# Antibody Fv mutations at the interface with a DUF3168 domain-containing protein

Target, a DUF3168 domain-containing protein: MEPIMTPTAAIYTFMAGFGIPAYTATSVPDNAEFPYITYELAVDDFWGGEVALVMDIWYRGDSEAEPNAKAREVSKALIGCKCIPCDGGGVILKKGSPFCQSMGDAADGKIKRRHINVTAEFITSF

Starting Fv, numbered sequentially along each chain: VH: EVQLVESGGGLVKPGGSLKLSCAASGFTLGDHFMSWVRQSPEKRLEWVAEVLGGGNLAYYPDTLTGRFTISRDNAKNTLYLEMTSLRSEDTAMYYCASPVDDVLYWGQGTLVTVSA VL: DIVMTQSPSSLAVSVGEKVTMSCRSSQSLLHSKIQKNVFAWFQQKPGQSPKMLIYWASTRASGVPDRFTGSGSGTDFTLTISSVQAEDLAVYYCKQNYKGITFGGGTKLEIK

All structures and effects on binding described here came from computation, not from experiment.

## Trial 1: heavy L57M, Y59I and L104I

Heavy L57 lay against target L41, F46, V51 and F122, heavy Y59 against target F46 and W47, and heavy L104 against target F126. Together the mutations were predicted to destabilize the complex. Both isoleucines kept their predecessors' partners, but the methionine traded target L41 and F122 for A42 and V43, perhaps fitting this hydrophobic patch less well.

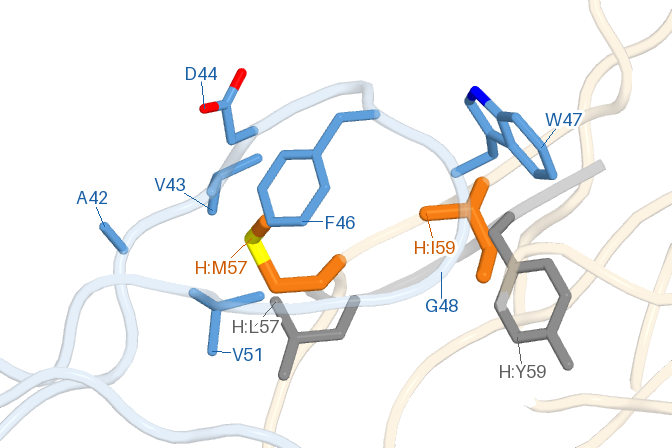
Heavy L57M and Y59I near target V43, F46, W47 and V51, with old side chains gray, new ones orange and target residues blue. The close-ups each come from a single predicted structure, whose polar contacts are dashed; the description keeps to bonds found in a majority of the models.

## Trial 2: heavy E50Q, P99N and V100H

Heavy E50 grazed target T124, heavy P99 rested on target G88 and F126, and heavy V100 brushed target D87. Predicted stability hardly changed, and the starting design remained the running best. The new residues kept these contacts, with the glutamine also skimming target F126, but their polar groups found no hydrogen bonds to the target.

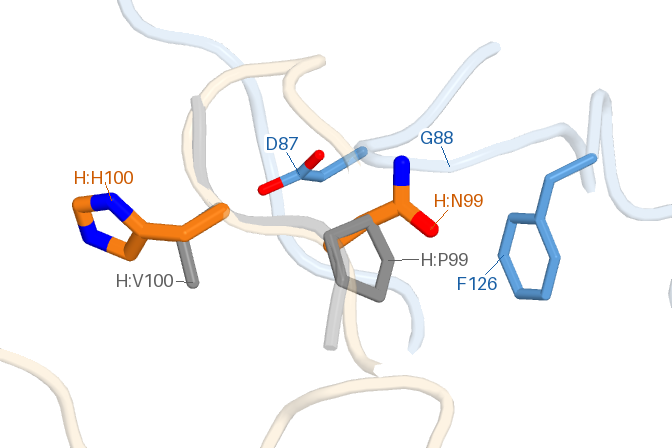
Heavy P99N and V100H beside target D87, G88 and F126.

## Trial 3: light H31I and K33F

In CDR-L1, light H31 hydrogen-bonded to target E121 and leaned on target I123, while light K33 met target I92. The pair was predicted to destabilize the complex greatly. The phenylalanine added target C81, but the isoleucine could not keep the bond to E121. Extra hydrophobic surface was probably poor compensation for leaving that carboxylate without its partner.

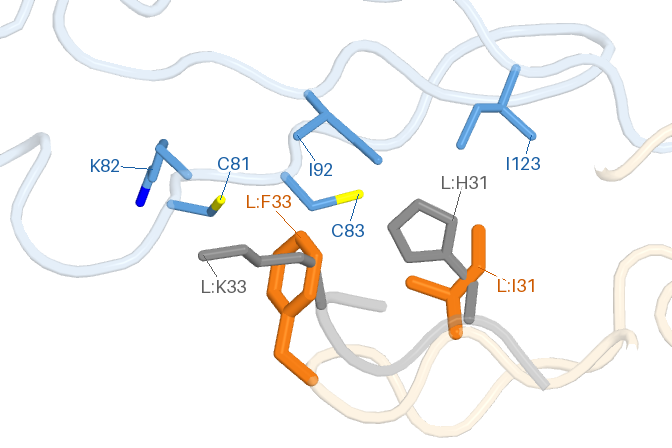
Light H31I and K33F near target C81, I92 and I123, with the old binder laid onto the new pose.

## Trial 4: light K33D and N97G

Light K33 touched target I92, and light N97 hydrogen-bonded to the backbone and side chain of target T124. These mutations were predicted to stabilize the complex, and both entered the running best. The aspartate kept target I92, reached C81 and formed a salt bridge with K94. Putting a negative charge beside that lysine plausibly outweighed both the nearness of target E121 and the bonds lost with the glycine, although neither mutation was tried alone.

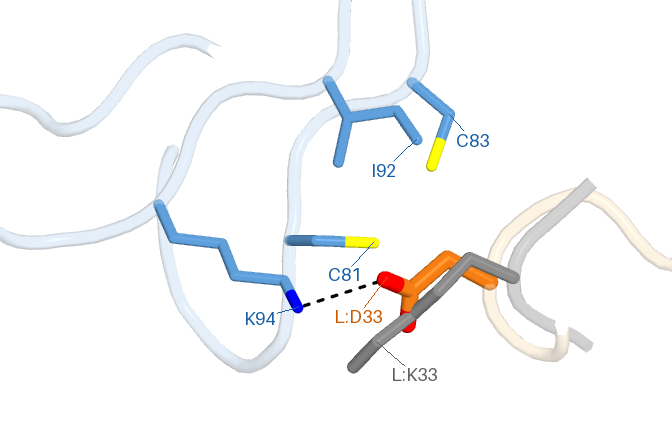
Light K33D among target C81, C83, I92 and K94.

## Trial 5: heavy L52F and L104K

Heavy L52 sat against target F122, and heavy L104 against target F126. The prediction was a less stable complex, so neither mutation was kept. The phenylalanine spread onto target P7, T8 and L41, and the lysine hydrogen-bonded to the F126 backbone. However, heavy F33 lost target G88 and F126, and heavy D102 lost its backbone bond to target D87, suggesting that the new side chains unsettled their neighbors.

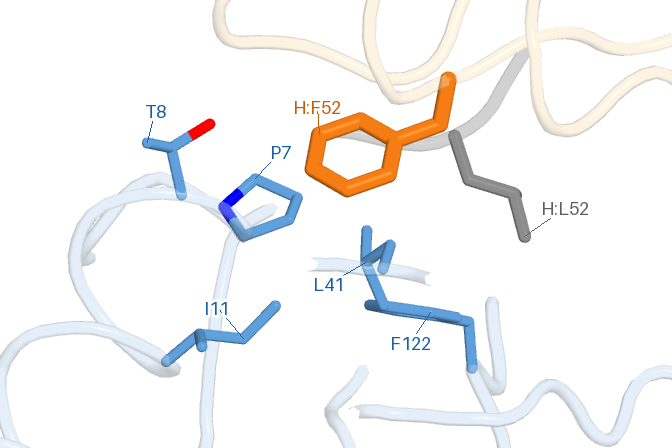
Heavy L52F facing target P7, T8, L41 and F122.

## Trial 6: heavy L57V and V100L

In the running best, heavy L57 contacted target V51, and heavy V100 only skimmed target D87. This exchange was predicted to destabilize the complex. Each replacement kept the same partner, but the backbone bond between heavy D102 and target D87 disappeared. A small shift in CDR-H3, or looser packing by the shorter valine, could account for the result.

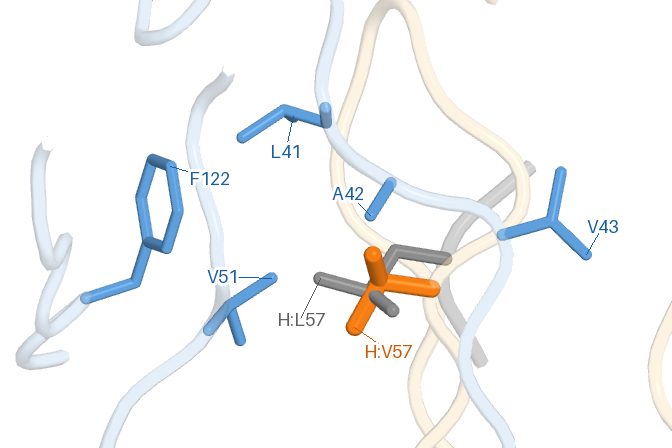
Heavy L57V near target L41, V43, V51 and F122.

## Trial 7: heavy G53D and light K95N

Heavy G53 lay at the fringe of target T8 and L41, while light K95 rested against target F126 and hydrogen-bonded to its backbone. A large destabilization of the complex was predicted. The aspartate gained hydrogen bonds to target T6 and T8, but the shorter asparagine lost F126 and merely brushed target S125. Losing the lysine's hold may have been decisive, though replacing a loop glycine could also have strained CDR-H2.

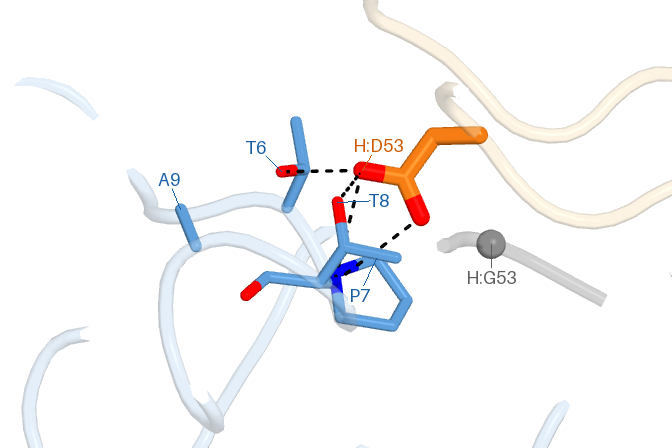
Heavy G53D beside target T6, P7 and T8.

## Trial 8: heavy D31I and L104N

Heavy D31 touched target T6, and heavy L104 touched target F126. The complex was predicted to be far less stable with these mutations. Both contacts survived, but heavy H32 left target T6, and heavy F33 left target G88 and F126. A polar amide was probably a poorer neighbor than leucine for the F126 ring, although the isoleucine may have shared the blame.

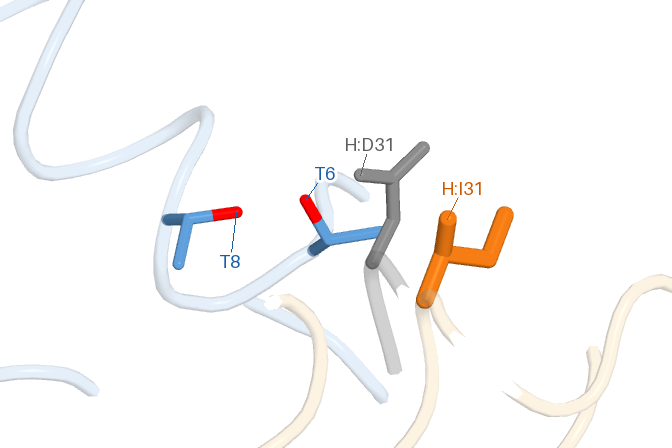
Heavy D31I next to target T6 and T8.

## Trial 9: heavy L52E and light Y55W

Heavy L52 contacted target F122, and the framework residue light Y55 contacted target S125. Changing both was predicted to destabilize the complex severely. The replacements kept those partners, while light H31 packed less closely against target E121. One likely cost was holding a carboxylate against a nonpolar ring, where it would give up water without gaining a countercharge.

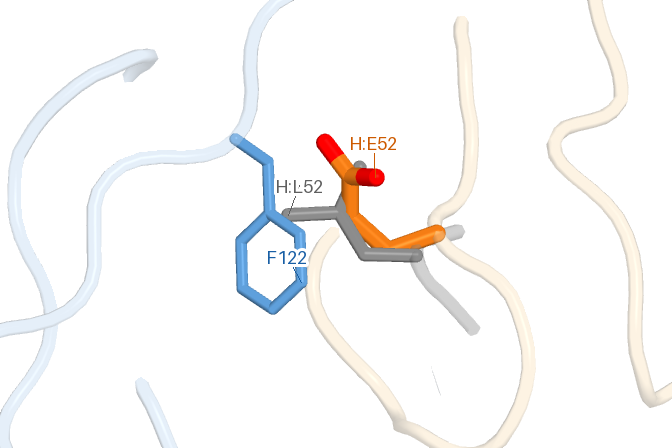
Heavy L52E against target F122.

## Trial 10: heavy L104K and light G100D

Heavy L104 lay against target F126, and light G100 grazed target W47. The predicted effect was strongly destabilizing. The lysine stayed on F126, this time without a hydrogen bond, and the aspartate found no lasting partner. Heavy F33 and P99 lost target G88, and heavy D101 lost its backbone bond to target D87. Unpaired charges near aromatic residues may have disturbed this region.

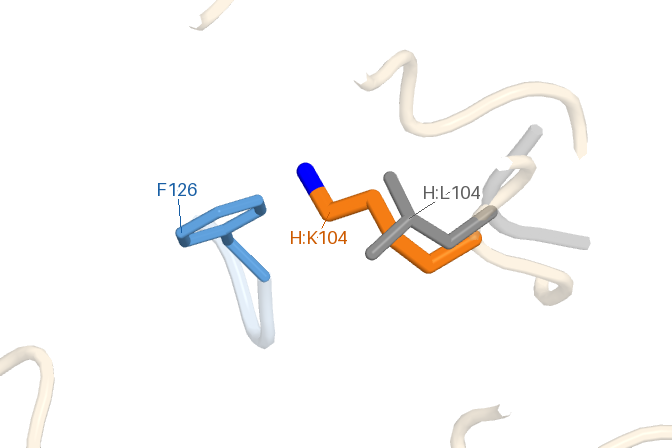
Heavy L104K against target F126.

## Trial 11: heavy D102N and light V38I

Heavy D102 touched target I4 and made a backbone hydrogen bond to target D87, while light V38 met target I123. The mutations left predicted stability about where it was and were not adopted. All these contacts persisted, and the asparagine added a bond to the target G88 backbone. Either that bond was worth little or the bulkier isoleucine offset it.

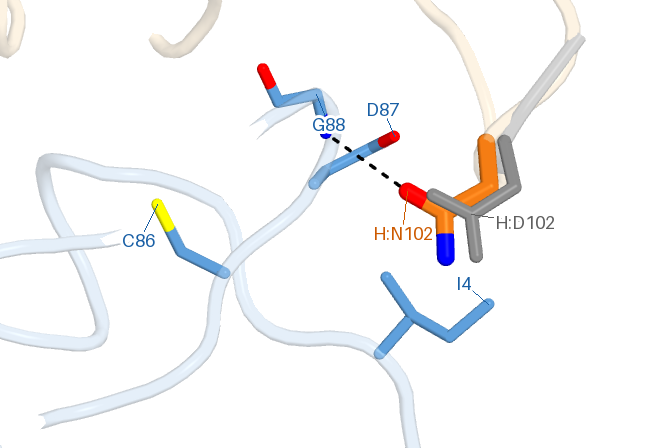
Heavy D102N near target I4, D87 and G88.

## Trial 12: heavy G55Y, D101N and D102N

Heavy G55 had no consistent contact with the target. Heavy D101 and D102 both made backbone hydrogen bonds to target D87, with D101 close to its like charge and D102 also touching target I4. The combination was predicted to stabilize the complex and became the running best.

The tyrosine covered target T8, I11 and L41. Both asparagines preserved the bonds to D87, and heavy N102 again bonded to the target G88 backbone. Since D102N had brought no net gain in trial 11, the new aromatic packing and the relief of repulsion at heavy 101 were the likelier contributors.

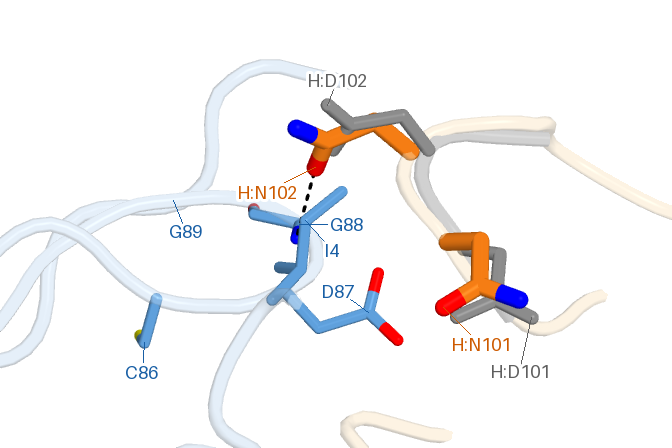
Heavy D101N and D102N along target I4, D87 and G88.

## Trial 13: heavy F33Y, Y55G and L104D

Heavy F33 was surrounded by target P7, W47, C86, G88, F122, T124 and F126. Heavy Y55 covered target T8, I11 and L41, and heavy L104 met target F126. This set was predicted to destabilize the complex. The new tyrosine lost target W47 and F126 but hydrogen-bonded to the backbones of G90 and I123. Meanwhile, the glycine vacated its patch and the aspartate put a charge against F126, either of which could have outweighed those bonds.

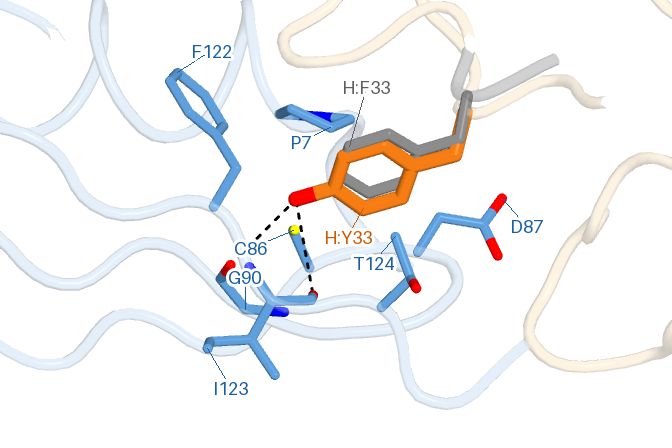
Heavy F33Y among target P7, G90, F122, I123 and T124.

## Trial 14: heavy G54D, A58G and L104F

Heavy G54 brushed target T8, heavy A58 lightly touched target D45, F46 and W47, and heavy L104 lay on target F126. Destabilization was predicted, leaving the running best unchanged. Neither new CDR-H2 residue held a contact, and heavy L57 lost target V51, perhaps because moving a glycine altered the loop. The phenylalanine stayed on F126 but gained no further partner.

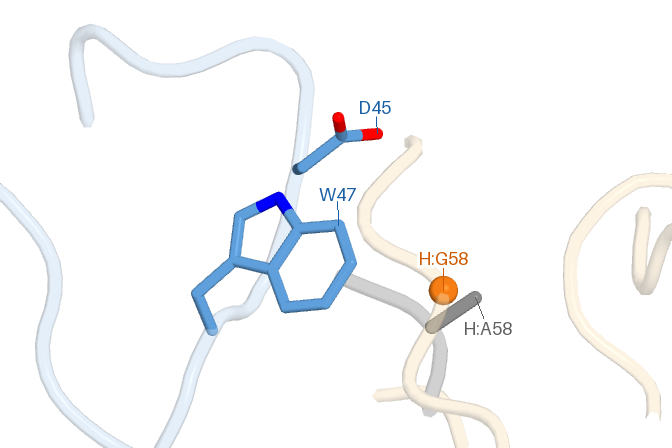
Heavy A58G near target D45 and W47.

## Trial 15: heavy F33Y and A58I

Heavy F33 contacted target P7, W47, C86, G88, F122, T124 and F126, while heavy A58 skimmed target D45, F46 and W47. The two mutations were predicted to stabilize the complex and were carried forward as the running best.

The tyrosine retained only target P7, T124 and F126, without the hydrogen bonds of trial 13, and the isoleucine just grazed target D45. Elsewhere, heavy E50 gained target F126, heavy Y55 gained target F122, and light W56 gained target T124. The mutated residues' own contacts did not explain the result, which may have reflected a closer fit around them.

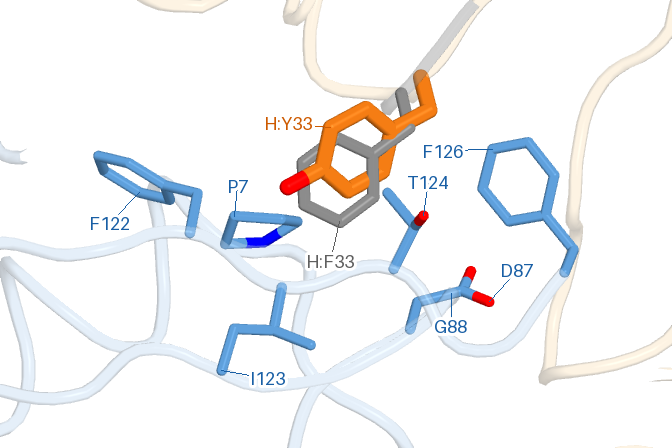
Heavy F33Y near target P7, T124 and F126.

## Trial 16: heavy Y59F and light D33F

Heavy Y59 rested on target F46 and W47. Light D33 touched target C81 and I92 and formed a salt bridge with K94. These replacements were predicted to destabilize the complex substantially. Heavy F59 kept only W47, while light F33 lay against C81 and K94 but lost I92 and the salt bridge. Losing that charge pair was a plausible cause, consistent with trial 4.

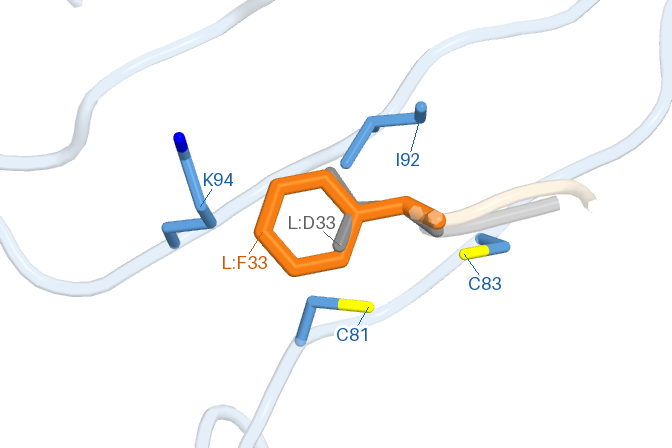
Light D33F among target C81, I92 and K94.

## The final design

The best design overall came from trial 15. It carried heavy F33Y, G55Y, A58I, D101N and D102N, with light K33D and N97G. Its interface was modelled with confidence, and the complex was predicted to be far more stable than the starting one.

Final sequence: VH: EVQLVESGGGLVKPGGSLKLSCAASGFTLGDHYMSWVRQSPEKRLEWVAEVLGGYNLIYYPDTLTGRFTISRDNAKNTLYLEMTSLRSEDTAMYYCASPVNNVLYWGQGTLVTVSA VL: DIVMTQSPSSLAVSVGEKVTMSCRSSQSLLHSDIQKNVFAWFQQKPGQSPKMLIYWASTRASGVPDRFTGSGSGTDFTLTISSVQAEDLAVYYCKQGYKGITFGGGTKLEIK

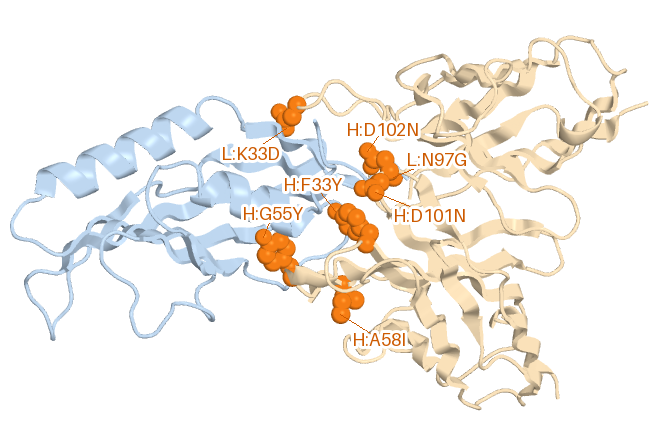
The final complex, with the target pale blue, the binder pale orange and side chains that differ from the start as orange spheres.

## What the predictions favored against this target

The modelled interface centered on target residues F122 to F126. Around F126, the predictions favored an aromatic residue at heavy 33, leucine at heavy 104 and a lysine at light 95 that could reach the target backbone. Light W56 covered target I123 to S125. Every trial that replaced heavy L104 was predicted to be destabilizing, though each included other mutations.

The hydrophobic surface from target P7 and I11 to F46, W47 and F122 suited leucines at heavy 52 and 57 and tyrosines at heavy 55 and 59. Polar sites called for matched partners: aspartate at light 33 for target K94, histidine at light 31 for target E121, and neutral amides at heavy 101 and 102 beside target D87.

The predictions argued against placing charges on the rings of target F122 and F126, or trading the polar pairings of CDR-L1 for hydrophobic bulk. Added contacts were no guarantee of predicted stability when established ones were lost. Because mutations always came in groups, these preferences remained inferences about individual positions.